The binder covers a surface made mostly of β-strands on a cupin domain-containing protein from Alphaproteobacteria. Hydrophobic side chains share this face with charged ones, and loops border it.

Target sequence: MRASSRRKLTFVGGITNELLSPNLGRQLELLRCTFPPGSESGKEPYTHQGEEAGYVISGELDLWIGERHVVLREGDSFAFASDLPHRYANNNERECVVVWAITPPSY

The starting minibinder has two helices, the first of which makes most of the contacts: MNVLSEEQEEEIARILLEMVQFYREFRKKMKKLKKKLEESEDGEEAEKLEEEMEEEMEEFEEEMEEFMERMREVASQ

This is the structural model for those sequences.
């Protein structure tokens, strides 16, 4: 799918997600997520069913998963079970871009 | 400096899809083993199930590291 034809979703704090692969049989979601400086998923961790994995294209992202806190940097990848409480934030002055795969789709 | 091409991003995305599908299958397998362990009434059987779960965890960690390394390799080209 060409980038210019991608569907774009905007969340609280200006986070935008571009759908990279429309509906992979309703079992998978692939997003290019752009996090402006200071943006976050929310103040409270949340959960949903499934699994998630991602790769940081550029910038840095703080990720809290269960009792852990990690700072992901360009070139880092991650994976976690979505039923663990999780949240994320870009606490930097630069934009962060992440390619994010989710099963099942959460949108 | 290391701006990824559209083609590199797409390949990384494909690897991520493989990775998350693998993770999902691993979790299904571990849930089955955990259930068998909870139902076990034989100490020898329980010990064998725990050993199998440890082996699966090690294999999972190796495969996940390989996925992560593949993505780094794509990004370096």
């Amino acid at each position: 799918m060409r980038a210019s034809s991608r569907r774009k979703l905007t969340f609280v704090g200006g986070i935008t997600n571009e759908l990279l692969s429309p509906n992979l049989g309703r079992q998978l979601e692939l997003l290019r997520c752009t996090f402006p400086p200071g943006s976050e998923s929310g103040k409270e961790p949340y959960t949903h069913q499934g699994e998630e994995a991602g790769y940081v294209i550029s910038g840095e992202l703080d990720l809290w998963i269960g009792e852990r806190h990690v700072v992901l940097r360009e070139g880092d990848s991650f994976a976690f079970a979505s039923d663990l409480p999780h949240r994320y934030a870009n606490n930097n002055e630069r934009e962060c871009v992440v390619v994010w795969a989710i099963t099942p789709p959460s949108y | 400096m290391n701006v990824l091409s559209e083609e590199q991003e797409e390949e990384i995305a494909r690897i991520l899809l493989e990775m998350v599908q693998f993770y999902r299958e691993f979790r299904k397998k571990m849930k089955k083993l955990k259930k068998k362990l909870e139902e076990s009434e034989d100490g020898e059987e329980a010990e064998k199930l725990e050993e199998e779960m440890e082996e699966e965890m090690e294999e999972f960690e190796e495969e996940m590291e390989e996925f992560m390394e593949r993505m780094r390799e794509v990004a370096s080209q």

All structures and outcomes here are computed predictions, and none has been confirmed by experiment. Each design is made from the best one so far, called the working design, and compared with it.

## Design 1: E59A

Would E59A be a step backward for this binder? No, the prediction is more like standing still. Neither glutamate nor alanine at this spot in the second helix keeps a contact with the target, so the lost charge probably has little to act on. The starting sequence remains the working design.

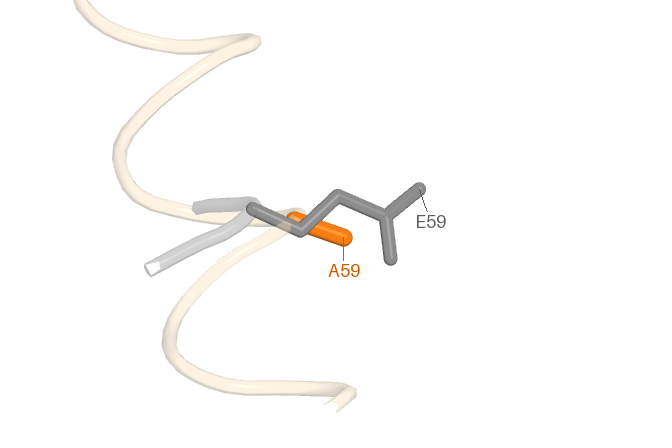
E59A has no target residue close enough to draw; in the close-ups, old side chains are gray, new ones orange and target residues blue. Each close-up shows one of several predicted models, with close polar atoms joined by dashes; some don't hold up in repeat predictions, and the text doesn't count them.

## Design 2: E6R

If you tried E6R, what would you anticipate for binding? Essentially no change is predicted. The binder's E6, early in the first helix, only grazes target R6. Arginine puts like charges close together, but a flexible side chain at the rim may tolerate that. The mutation is not kept.

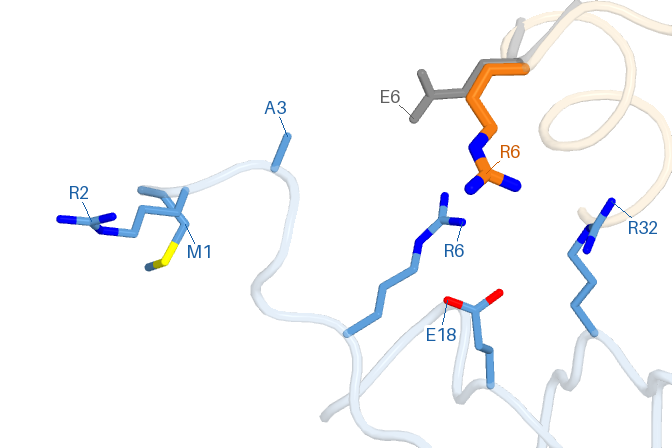
E6R with target M1, R2, A3, R6, E18 and R32.

## Design 3: M68R

How would you describe the impact of M68R on binding? Negligible, according to the prediction. Methionine and arginine at this second-helix position both rest against target S77, so arginine's hydrocarbon stem can probably stand in for methionine. The working design keeps M68.

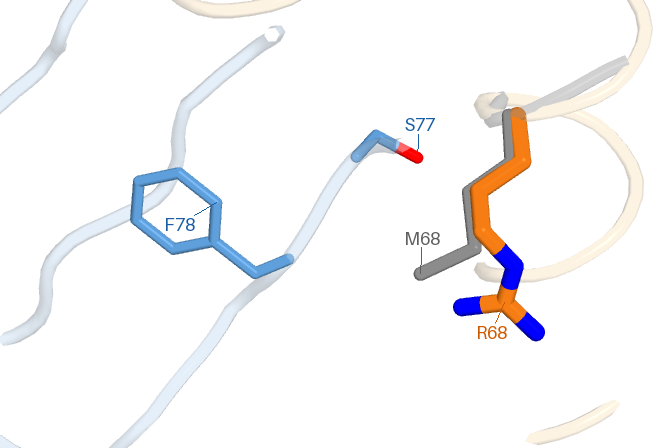
M68R beside target S77 and F78.

## Design 4: Y23M

Does the Y23M variant bind less well than the working design? No, it is predicted to bind about as well. The binder's Y23, in the first helix, lies against target E51, A79 and F80 and hydrogen-bonds to the backbone of A81. Methionine keeps the packing without the bond, which suggests that covering this patch matters more than the hydroxyl does. Elsewhere, binder V20 reaches target A53 and binder L4 leaves target I57. Tyrosine stays.

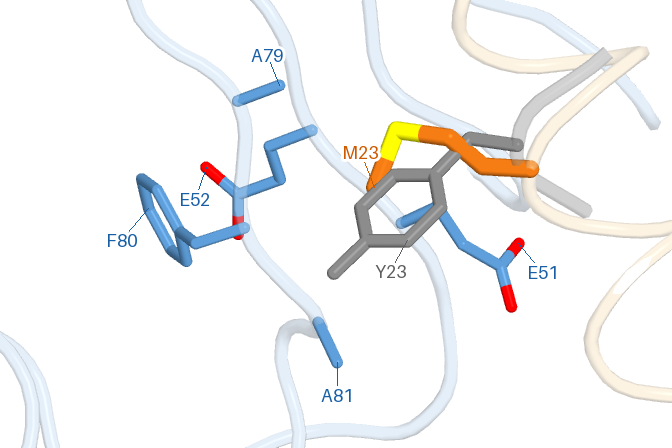
Y23M with target E51, E52, A79, F80 and A81.

## Design 5: L16P, L17M, R27D

Up, down or flat: where do L16P, L17M and R27D together send binding? Sharply down in the prediction, with no reliable placement of the binder. In the working design's first helix, L16 covers target A53, G54, Y55 and V99, L17 meets target L24, L28 and L30, and R27 forms salt bridges with target E51 and D83. Proline could disrupt the helix, and aspartate would face acidic partners. Methionine looks milder, but the effects cannot be separated. All three are dropped.

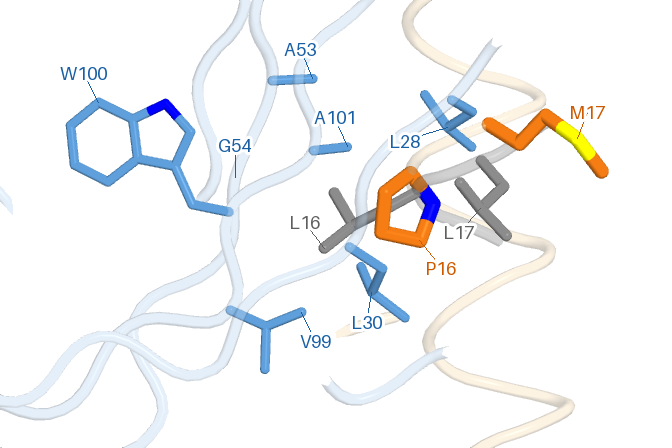
L16P and L17M with target L28, L30, A53, G54 and V99.

## Design 6: E6D, E10K, L17R

Would combining E6D, E10K and L17R be a step backward? Yes, predicted binding worsens greatly. Binder position 6 loses its faint touch on target R6, and position 10 has no lasting contact before or after. The new R17 still reaches target L28 and L30 but loses L24. Putting a charge among leucines is a plausible cause, although it is not tested alone. None is kept.

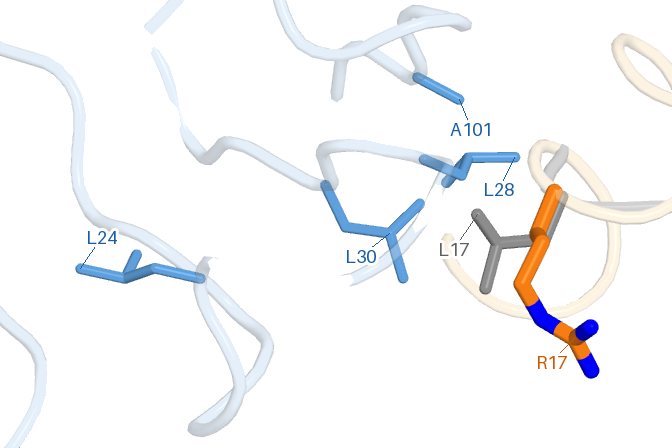
L17R with target L24, L28, L30 and A101.

## Design 7: A13P

What would you anticipate for binding if you tried A13P? A steep predicted decline, with the binder no longer docking convincingly. Its A13 sits within the first helix, against target L30. Proline lacks the amide hydrogen needed for a helical hydrogen bond, so it probably distorts the segment that presents the main contacts. Alanine stays.

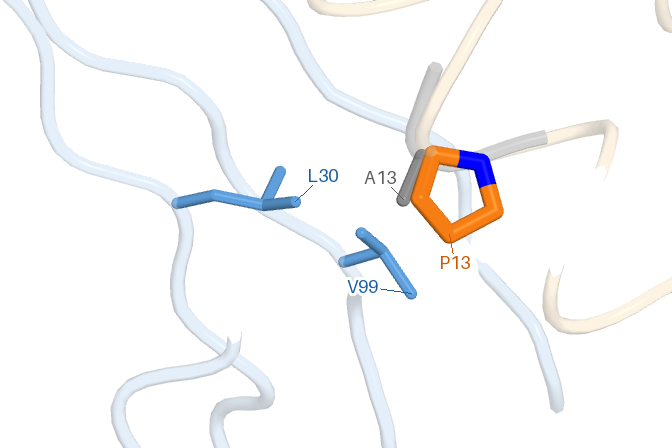
A13P near target L30 and V99.

## Design 8: L4I, Y23V, R27Q

How would you describe the joint impact of L4I, Y23V and R27Q? Strongly negative for predicted binding. In the binder's opening loop, I4 touches target I57 just as leucine does. Valine at 23 retains only target E51, giving up A79, F80 and the bond to A81. Glutamine at 27 still touches target A81 but loses the salt bridges to E51 and D83 and the hydrogen bond to G50's backbone.

Binder E9 also trades its contact with target I57 for a salt bridge to target R6, and binder V20 gains target A53. The losses at 23 and 27 probably outweigh these shifts, though neither is isolated. The set is discarded.

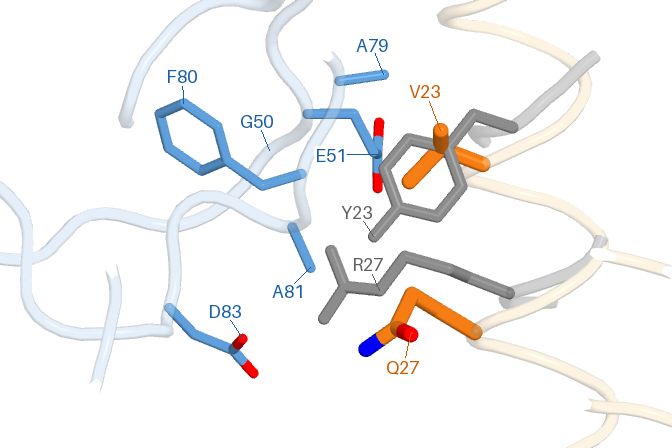
Y23V and R27Q with target G50, E51, A79, F80, A81 and D83.

## Design 9: R24F

Does the R24F variant bind less well than the working design? Yes, far less well in the prediction, which yields no dependable complex. The binder's R24 lies along target E51. A rigid, nonpolar ring may fit poorly beside that carboxylate, to which it offers no hydrogen bond. The mutation is set aside.

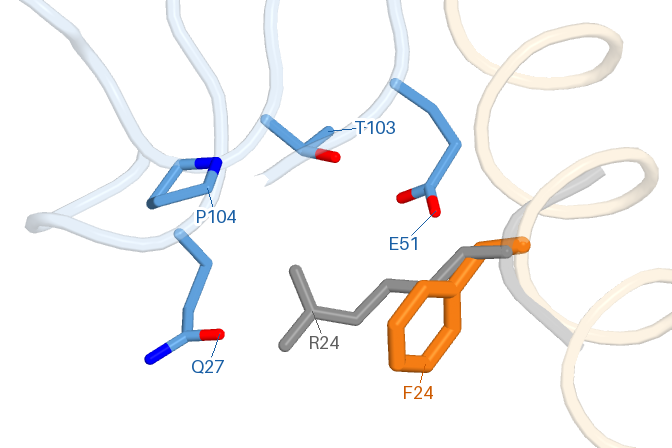
R24F with target Q27, E51, T103 and P104.

## Design 10: I12T

Is binding up, down or flat with I12T? Predicted binding is far down, and the binder's position becomes uncertain. Its I12, in the first helix, leans on target Y55. Threonine is similarly branched but smaller and polar, so it probably covers the aromatic ring poorly. The starting sequence is still the working design.

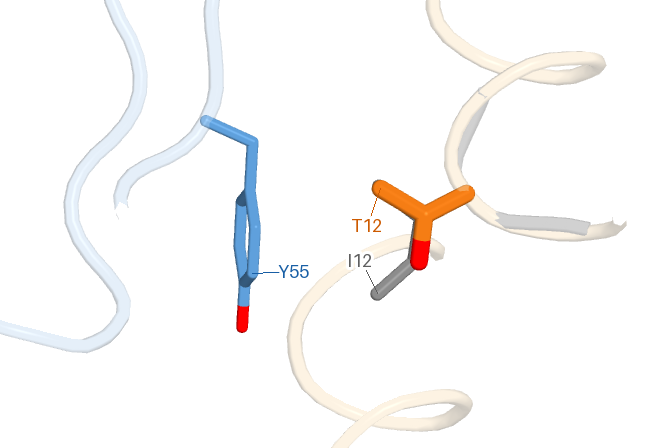
I12T beside target Y55.

## Design 11: E10M, V20L, R24Q

Would E10M, V20L and R24Q together be a step backward? No, they are a predicted step forward. Methionine at 10 finds target L20, where glutamate has no steady partner. Binder V20 touches target E51, E52 and T103, and the longer leucine adds A53, A101 and I102. Glutamine at 24 keeps the contact with target E51, adds one with T103 and hydrogen-bonds to both.

Nearby, binder L16 exchanges target Y55 for W100 and A101, while binder L17 loses target L30. Fuller packing and better-matched polar groups may both help, but no mutation can take the credit alone. All three enter the working design.

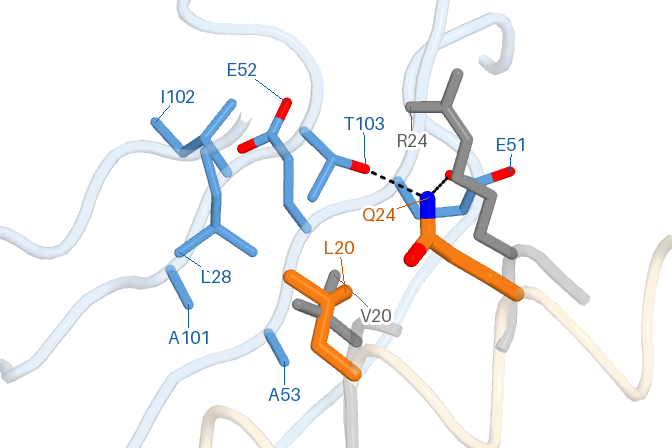
V20L and R24Q with target E51, E52, A53, A101, I102 and T103.

## Design 12: L17V

If you tried L17V next, what would you expect for binding? An improvement, the prediction says. In the working design, binder L17 touches target L24 and L28, whereas valine touches L28 and L30. A compact hydrophobic side chain may settle better into this leucine patch, recovering the L30 contact lost in the previous step. V17 is carried forward.

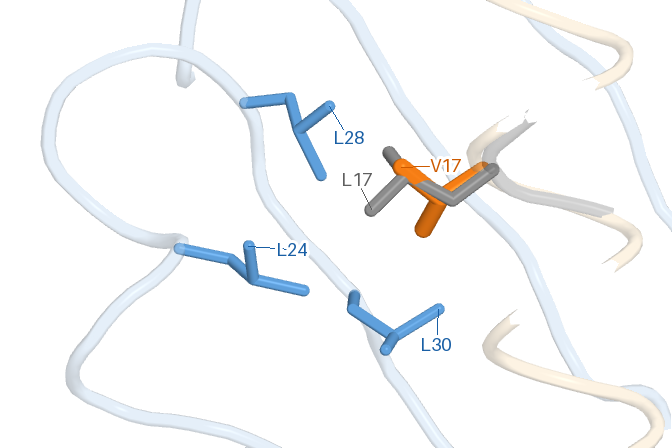
L17V among target L24, L28 and L30.

## Design 13: E55K, E73A

What impact do E55K and E73A have on binding? A negligible one is predicted. Both lie in the binder's second helix and have no persistent target contact before or after, which probably explains why reversing one charge and removing another does so little. Neither is adopted.

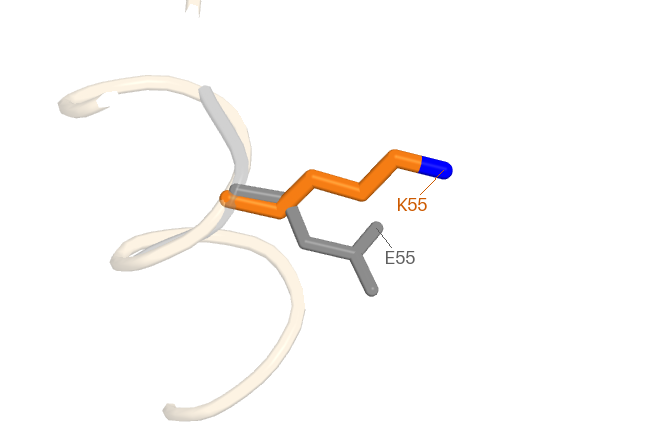
E55K, with no target residue close enough to draw.

## Design 14: E9D, M68R

Does the variant with E9D and M68R bind less well than the working design? Yes, it is predicted to. Binder E9 both rests against target R32 and forms a salt bridge with it, while the shorter aspartate keeps only the bridge. Position 68 still touches target S77. Elsewhere, binder L20 loses target I102 and binder Q24 loses target T103, although binder I12 gains target V99 and binder R72 gains target Y55 and G75.

Since M68R alone is neutral in the starting design, E9D is the likelier cause, but the background has changed since then. Both are dropped.

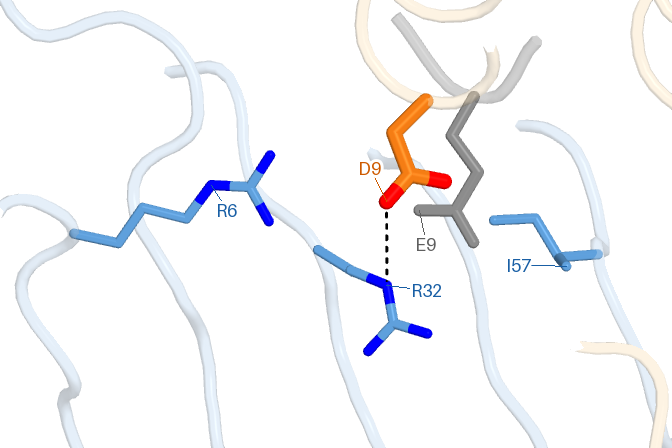
E9D with target R6, R32 and I57.

## Design 15: M1S, L16V

Up, down or flat: how do M1S and L16V affect binding? Up, in the prediction. The binder's M1 has no stable contact, while S1 makes a backbone hydrogen bond with target E74. Valine at 16 keeps target G54 and V99 but gives up A53, W100 and A101. Meanwhile, binder M19 gains target G54 and S77, binder E9 regains target I57, and binder Q24 loses its packing against target T103.

The smaller valine may let the helix sit more snugly, though its effect cannot be separated from the serine's. Both join the working design.

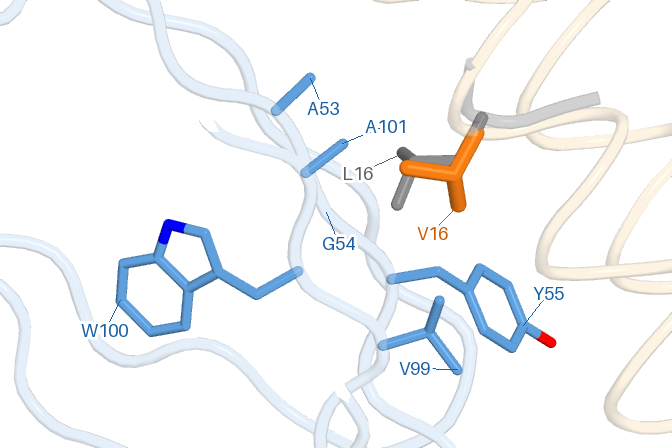
L16V with target A53, G54, Y55, V99, W100 and A101.

## Design 16: E6D

Would E6D on its own be a step backward? No, predicted binding holds about level. In the working design, binder E6 hydrogen-bonds to the backbone of target A3. The shorter aspartate loses this bond, which seems to contribute little, perhaps because water competes for it at the rim. E6 stays.

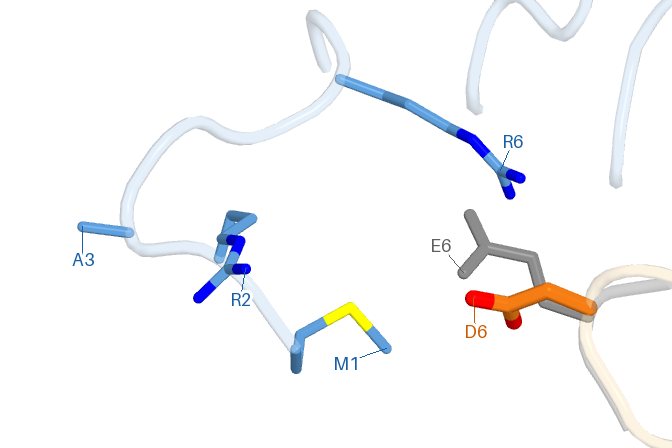
E6D with target M1, R2, A3 and R6.

## Design 17: E6S

What would you anticipate for binding with E6S? Essentially no predicted change. Serine removes both the negative charge and the bond to target A3. Together with the arginine and aspartate results, this suggests that binder position 6 is indifferent to charge. The working design is unchanged.

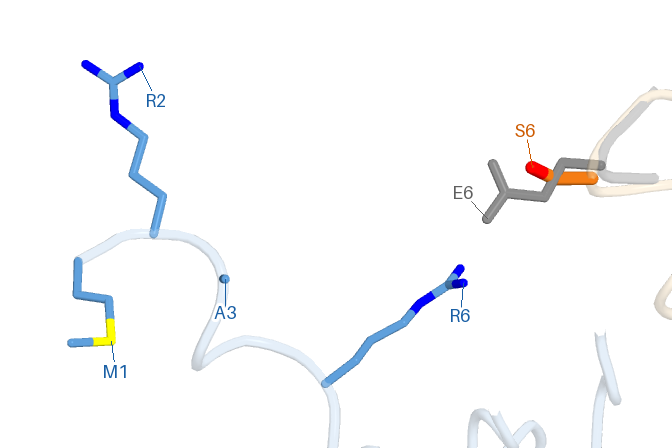
E6S with target M1, R2, A3 and R6.

## Design 18: S1Y, V16W

How would you describe the impact of S1Y and V16W on binding? Strongly negative in the prediction, with no credible bound arrangement. In the working design, S1 makes a backbone hydrogen bond with target E74, and V16 lies against target G54 and V99. Tryptophan is probably too bulky where the helix runs so close to the strands, although the tyrosine may also contribute. Neither is kept.

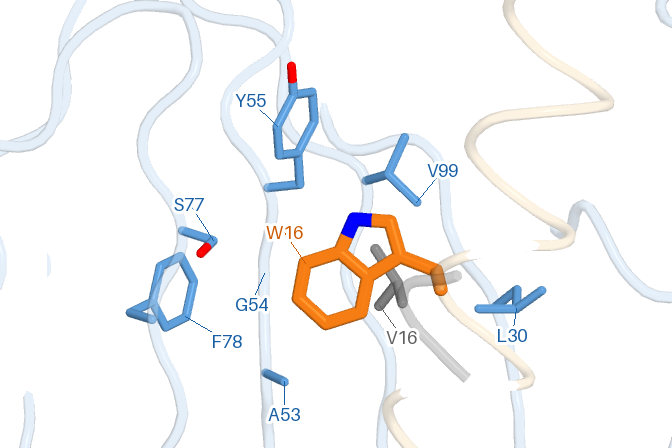
V16W with target L30, A53, G54, Y55, S77, F78 and V99.

## What this target wants

The best design overall is design 15, which carries M1S, E10M, L16V, L17V, V20L and R24Q. It is predicted to bind far better than the start, with a confidently modelled interface.

Final sequence: SNVLSEEQEMEIARIVVEMLQFYQEFRKKMKKLKKKLEESEDGEEAEKLEEEMEEEMEEFEEEMEEFMERMREVASQ

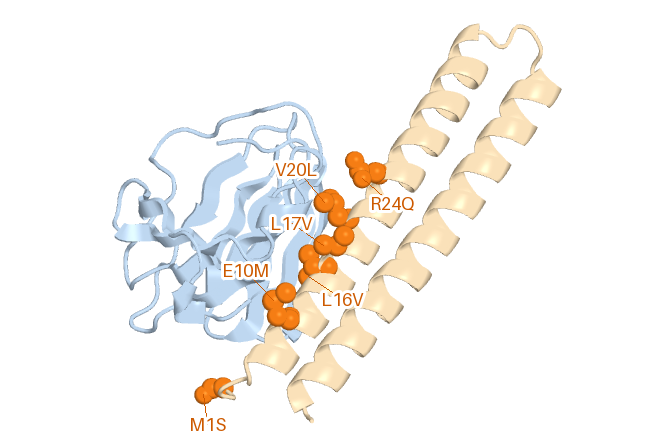
The whole final complex, with the target pale blue, the binder pale orange and side chains that differ from the start as orange spheres.

The predictions favor an unbroken first helix with a closely fitted hydrophobic face. That means isoleucine at binder position 12 against target Y55 and V99, alanine at 13 and valine at 17 by target L30, and a modest side chain such as valine at 16 over target G54 and V99. Leucine at 20, reaching target A53 and A101, and methionine at 10, by target L20, also belong to the favored set, though they are only tested together with Q24.

Around target E51, the predictions favor glutamine at binder position 24 for hydrogen bonds and arginine at 27 for a salt bridge. Position 23 appears to need a side chain long enough to reach target A79 and F80, such as tyrosine or methionine. At position 9, glutamate seems to suit target R32 better than aspartate does.

Binder positions 6, 55, 59 and 73 tolerate the changes tried, as does 68 when mutated alone. The predictions argue against proline in the first helix, threonine at 12 and phenylalanine at 24. With less certainty, because these come from combined mutations, they also discourage great bulk at 16, a charge at 17, a short side chain at 23 and loss of the positive charge at 27.